Side-chain changes in a minibinder against a DinB superfamily protein

The target is a DinB superfamily protein from Salinimicrobium. Its site is a short, largely hydrophobic stretch of helix flanked by loops rich in lysine and arginine.

Target sequence: MKEKVLEAQLEEMRGYIQHKAKLNTKVSSAPVGWHLAHNLKVIHSILDGLENSDPDQYRRSFSWKKQLVYLTGKIPRGKARAPKRVIPEDNISEGELREQINSAKTGVNCIVNQSEKSYFEHPFFGHIKRDETAKFLVIHTEHHLKIIRDILK

The starting design is a helical minibinder of 68 residues: NDNPEENRALFMEIVAYARENFSGEDFEMIMDIVRDITFTRTQLELTMAMVKGEEAYEEYLEELRRQQ

Every structure and outcome here is a computed prediction, and none has been measured. Each variant makes changes to the binder in the best design so far, called the incumbent, and is compared with it.

The first variant changes glutamate 25 to lysine and isoleucine 33 to valine, both in helix 2, and ranks far lower. It has no reliably modelled position on the target. In the incumbent, Ile33 rests against the target's Leu68, Thr72 and Pro76, while Glu25 grazes the target's Lys79. A smaller hydrophobic side chain, a positive charge near a lysine, or both could be responsible.

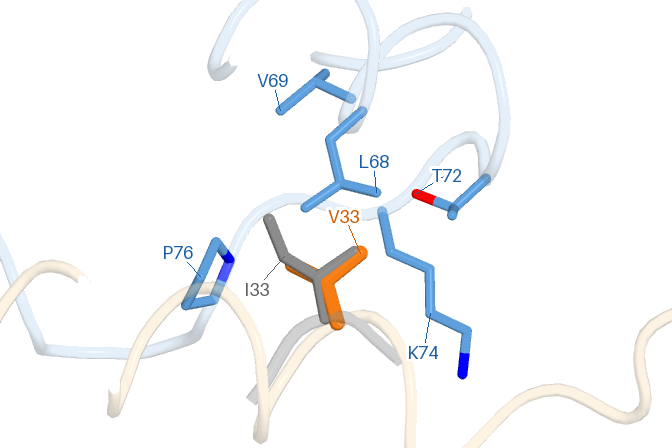
Isoleucine 33 to valine near target Leu68, Thr72 and Pro76, with the old side chain gray, the new one orange and target residues blue. The close-ups each come from a single predicted structure, whose polar contacts are dashed; the text goes by what most predictions agree on, which may be fewer bonds.

Changing glutamate 28 to glutamine and valine 34 to alanine also ranks far lower, leaving the complex uncertain. Of these helix 2 residues, Glu28 has no consistent partner, whereas Val34 touches the target's Leu68. Lost packing is a plausible cause, though neither change is tested alone.

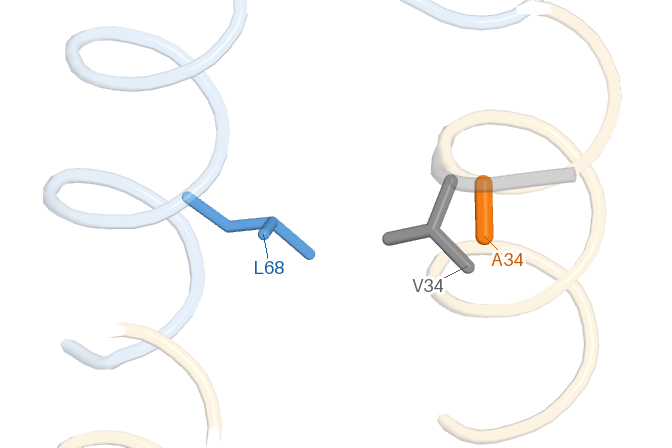
Valine 34 to alanine beside target Leu68.

With methionine 50 to arginine, in helix 3, the design ranks far lower. Met50 lies against the target's Gln67, Leu68 and Leu71, and with arginine no dependable arrangement emerges. A charged group is probably costly to bury against these leucines.

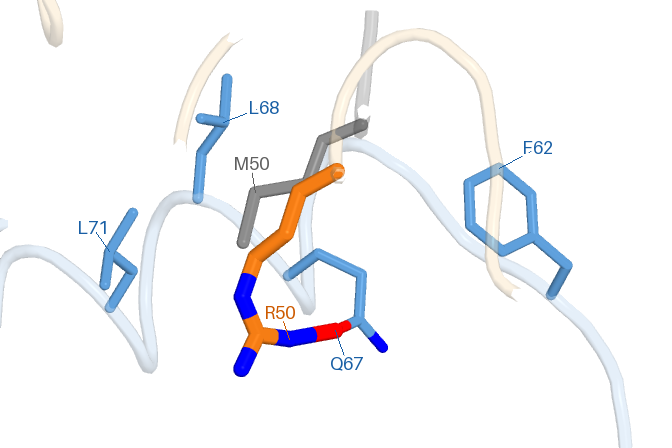
Methionine 50 to arginine among target Phe62, Gln67, Leu68 and Leu71.

Glutamate 54 to arginine, in helix 4, ranks far lower as well. Glu54 leans on the target's Phe62, and the variant cannot be placed with confidence. That contact explains little, but reversing a charge near the target's Arg60 may introduce repulsion.

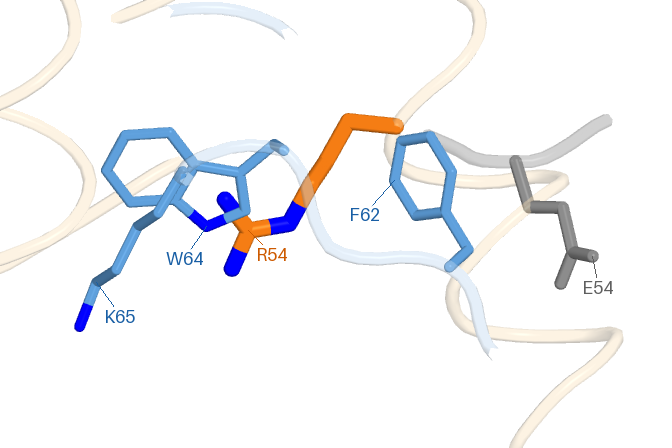
Glutamate 54 to arginine, overlaid on the incumbent's pose, with target Phe62, Trp64 and Lys65.

Next come methionine 29 to tyrosine and tyrosine 57 to glutamine, which together rank far lower. In the incumbent, Met29 of helix 2 touches the target's Lys65, and Tyr57 of helix 4 meets the target's Phe62 and Gln67, hydrogen bonding to the latter. The variant's contacts are uncertain. Glutamine can hydrogen bond but lacks a ring's broad surface, which may be the more damaging of the changes.

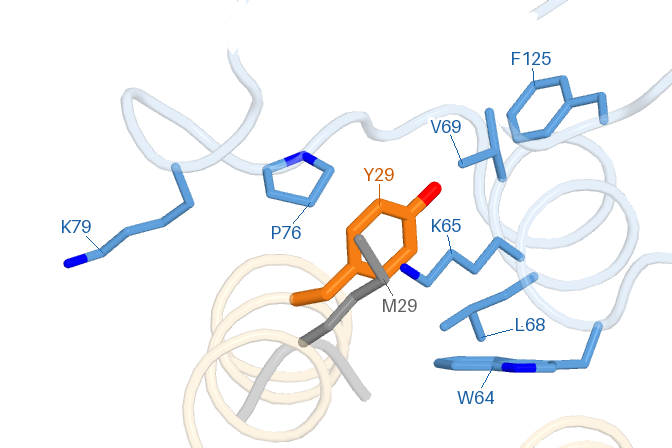
Methionine 29 to tyrosine near target Trp64, Lys65, Val69 and Pro76.

The variant with isoleucine 30 to glutamine and isoleucine 37 to arginine ranks far lower and finds no convincing fit. Ile30, in helix 2, normally meets the target's Trp64, and Ile37, in the following loop, meets the target's Thr72 and Lys74. Both changes put polar groups into nonpolar contacts, and either might disrupt them.

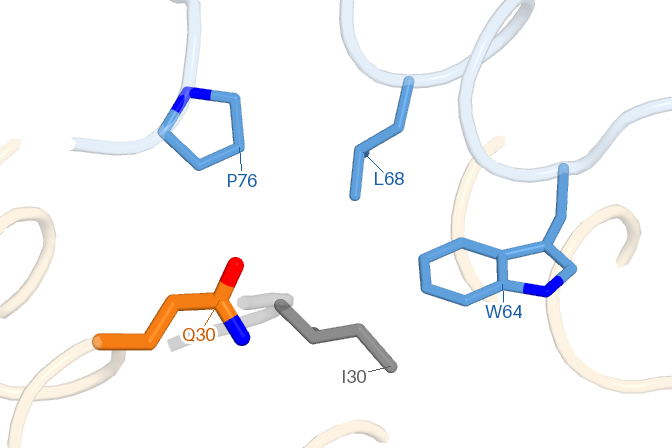
Isoleucine 30 to glutamine, overlaid on the incumbent's pose, with target Trp64, Leu68 and Pro76.

Threonine 47 to leucine, in helix 3, ranks higher and gives a new incumbent. Threonine only brushes the target's Leu68 and Leu71, while leucine settles against Leu71. A larger, nonpolar side chain seems to suit this greasy patch. The surroundings shift too: binder Met50 reaches target Trp64, while binder Val34 leaves target Leu68 and binder Asp26 loses its salt bridge to target Lys65.

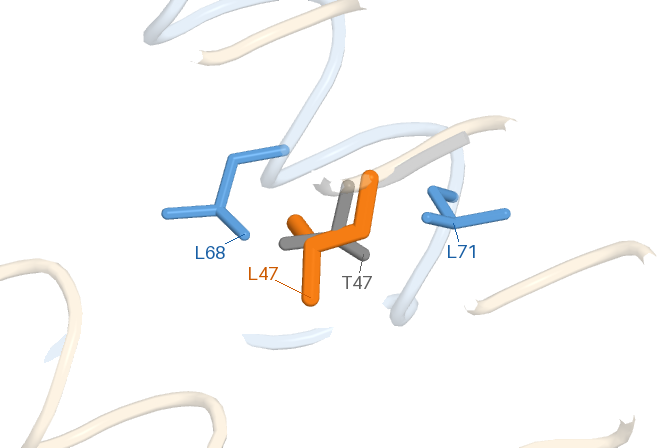
Threonine 47 to leucine beside target Leu68 and Leu71.

Changing glutamate 58 to aspartate, in helix 4, leaves the rank about the same, so glutamate stays. Either acid forms a salt bridge with the target's Arg60, apparently regardless of length. The binder's Glu54 now pairs with that arginine too, without evident benefit.

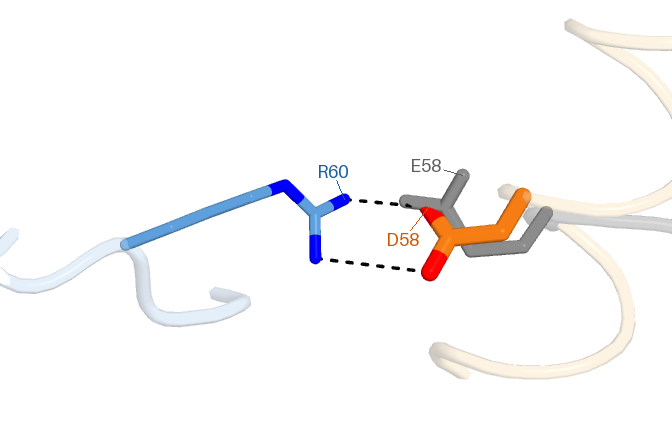
Glutamate 58 to aspartate beside target Arg60.

Isoleucine 33 to tryptophan ranks far lower. Isoleucine fits among the target's Leu68, Thr72, Lys74 and Pro76. Tryptophan spreads further across the target, to Trp64, Lys65 and Val69, and hydrogen bonds to Thr72 and the backbone of Lys74. These contacts do not explain the drop, although the bulky ring may strain the fit. A more extensive set of contacts need not mean a better design.

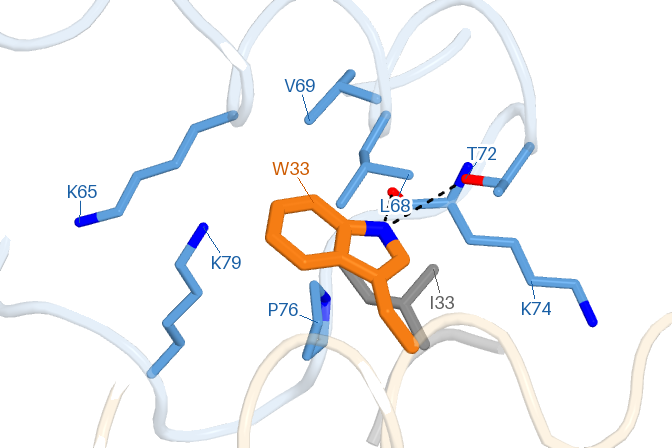
Isoleucine 33 to tryptophan among target Leu68, Val69, Thr72, Lys74 and Pro76.

Together, leucine 47 to tyrosine and tyrosine 57 to asparagine rank far lower, with no trustworthy model of the complex. Tyrosine may be too large or polar for Leu47's place against target Leu71. Asparagine, like glutamine earlier, removes the ring that faces target Phe62 and Gln67. Either could account for the result.

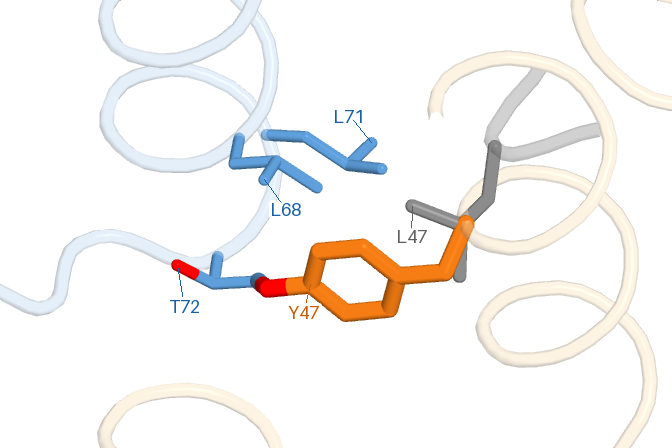
Leucine 47 to tyrosine near target Leu68, Leu71 and Thr72.

With leucine 47 to isoleucine and methionine 50 to isoleucine, the design ranks higher, and both changes are carried forward. Ile47 reaches the target's Leu68 as well as Leu71, and Ile50 keeps methionine's contacts with target Trp64, Gln67 and Leu68. The binder's Leu46 also comes back against target Leu71. The pair may seat helix 3 more snugly on the leucines.

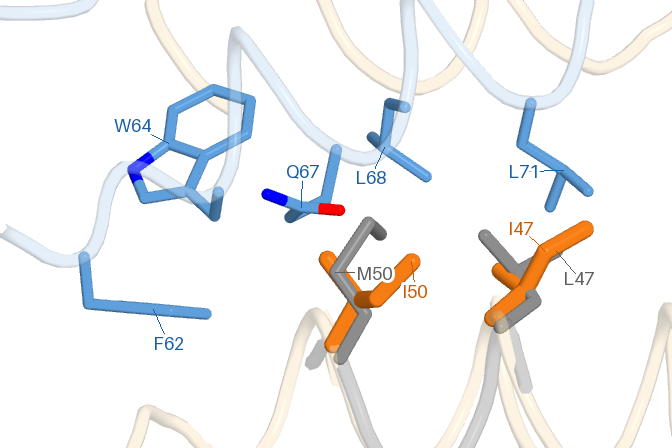
Leucine 47 and methionine 50, each to isoleucine, with target Trp64, Gln67, Leu68 and Leu71.

Methionine 29 to phenylalanine with tyrosine 57 to phenylalanine ranks higher and becomes the incumbent. Where Met29 touches the target's Lys65 and Pro76, Phe29 adds Trp64 and Val69. Phe57 still lies against the target's Phe62 and Gln67, so the lost hydrogen bond looks dispensable. Binder Asp26 regains its salt bridge to target Lys65, while binder Ile50 slips off target Leu68. Broader packing at position 29 is an appealing explanation, but the changes are not separated.

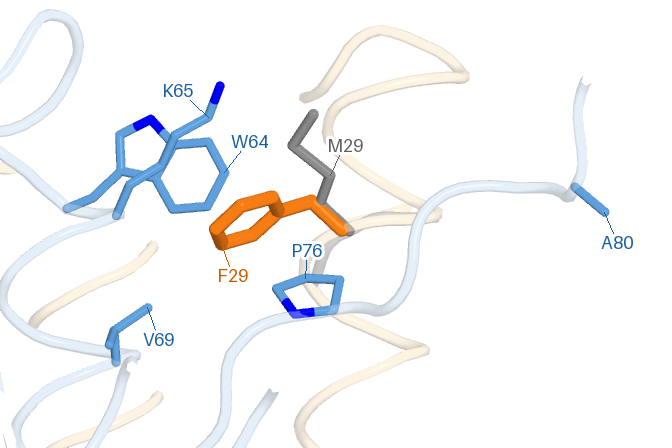
Methionine 29 to phenylalanine among target Trp64, Lys65, Val69 and Pro76.

Phenylalanine 29 to glutamine and isoleucine 47 to methionine rank about level with the incumbent and are not kept. Gln29 gives up the target's Trp64 and Val69 but stays on Pro76 and hydrogen bonds to Lys65. Met47 holds target Leu71 and loses Leu68. New backbone hydrogen bonds from binder Asp32 and Arg35 to target Lys74 may help offset the lost packing. A ring at position 29 therefore seems optional.

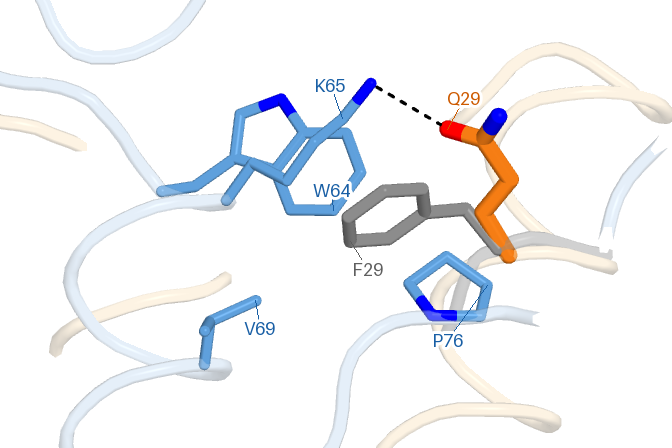
Phenylalanine 29 to glutamine among target Trp64, Lys65, Val69 and Pro76.

After aspartate 26 to glutamate and isoleucine 33 to valine, the rank is essentially unchanged and the incumbent stands. Glu26, in helix 2, keeps the contact with target Trp64 but not the salt bridge to Lys65. Val33 trades the target's Thr72 for Ile75. Since valine is tolerated here, the first variant's drop may owe more to its Lys25, or to a less forgiving starting interface.

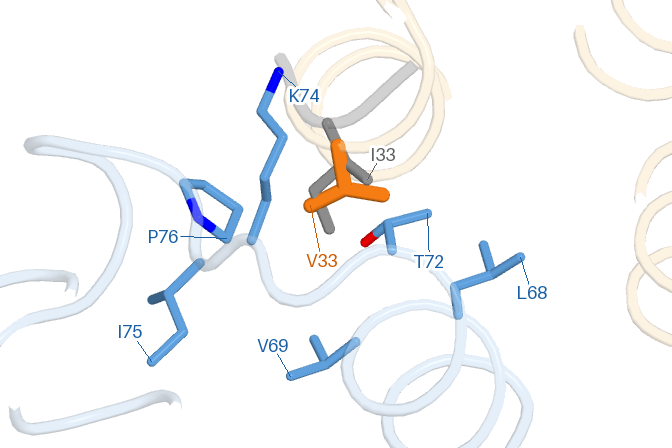
Isoleucine 33 to valine near target Leu68, Thr72, Lys74, Ile75 and Pro76.

Isoleucine 50 to methionine ranks about the same, and isoleucine is retained. Both touch the target's Trp64 and Gln67, and methionine also reaches Leu68. This hints that the earlier gain from changing positions 47 and 50 came mainly from Ile47, though the rest of the binder has changed since.

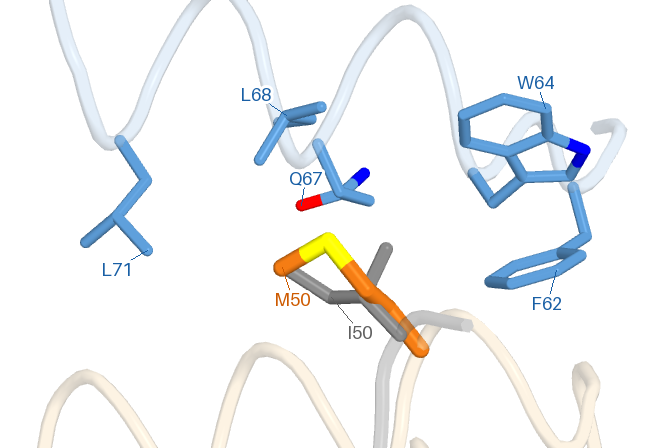
Isoleucine 50 to methionine near target Trp64, Gln67, Leu68 and Leu71.

Changing phenylalanine 29 to tyrosine and glutamate 58 to aspartate gives a similar rank, and neither is adopted. Tyr29 keeps the target's Trp64, Lys65 and Pro76 but loses Val69, while Asp58 and Glu54 both pair with target Arg60. Tyrosine's acceptability here suggests that the earlier Tyr29 variant suffered mainly from its Gln57.

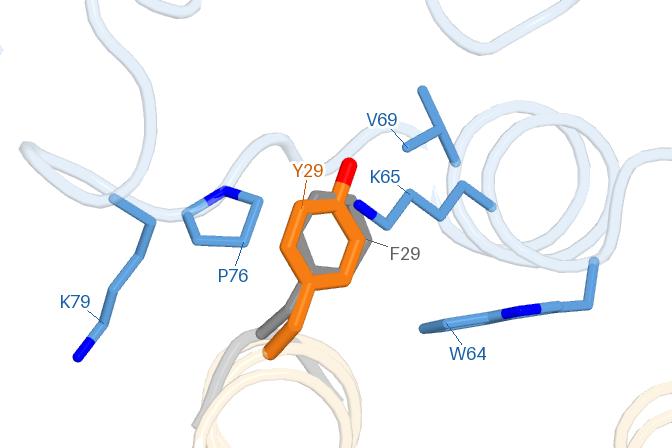
Phenylalanine 29 to tyrosine among target Trp64, Lys65, Val69 and Pro76.

The best design overall carries Phe29, Ile47, Ile50 and Phe57. It ranks far higher than the start, and its interface is predicted with confidence.

Final sequence: NDNPEENRALFMEIVAYARENFSGEDFEFIMDIVRDITFTRTQLELIMAIVKGEEAFEEYLEELRRQQ

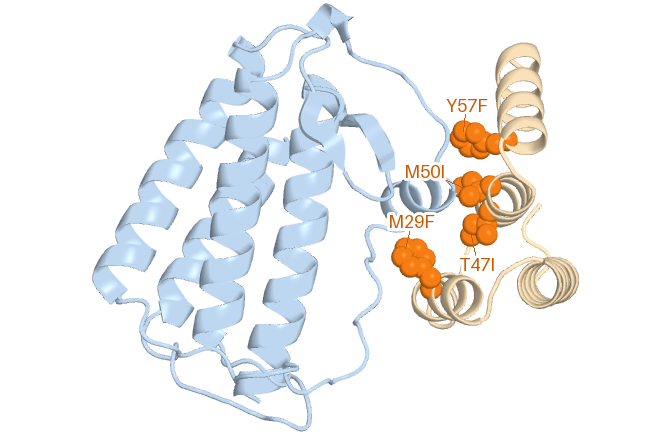
The final complex, with the target pale blue, the binder pale orange and the side chains that differ from the start as orange spheres.

For this target, the predictions favor a hydrophobic binder face fitted to the helix running from target Trp64 to Thr72. Binder positions 47 and 50 suit medium-sized nonpolar side chains, with isoleucine at 47 spanning target Leu68 and Leu71, and isoleucine or methionine at 50. The binder's Phe22 and Ile30 cover target Trp64, while its Ile33, Ile37 and Phe39 gather around target Thr72. Position 33 favors a compact branched residue, and position 57 appears to need an aromatic ring against target Phe62. Position 29 is more permissive, taking phenylalanine, tyrosine or glutamine in the combinations tried. At the rim, the binder's Asp26 and either acid at 58 complement target Lys65 and Arg60.

The predictions disfavor arginine at 50 or 54 and tryptophan at 33. Less certainly, because the evidence comes from paired changes, they also argue against removing the ring at 57, putting tyrosine at 47 or lysine at 25, trimming Val34, and making Ile30 or Ile37 polar.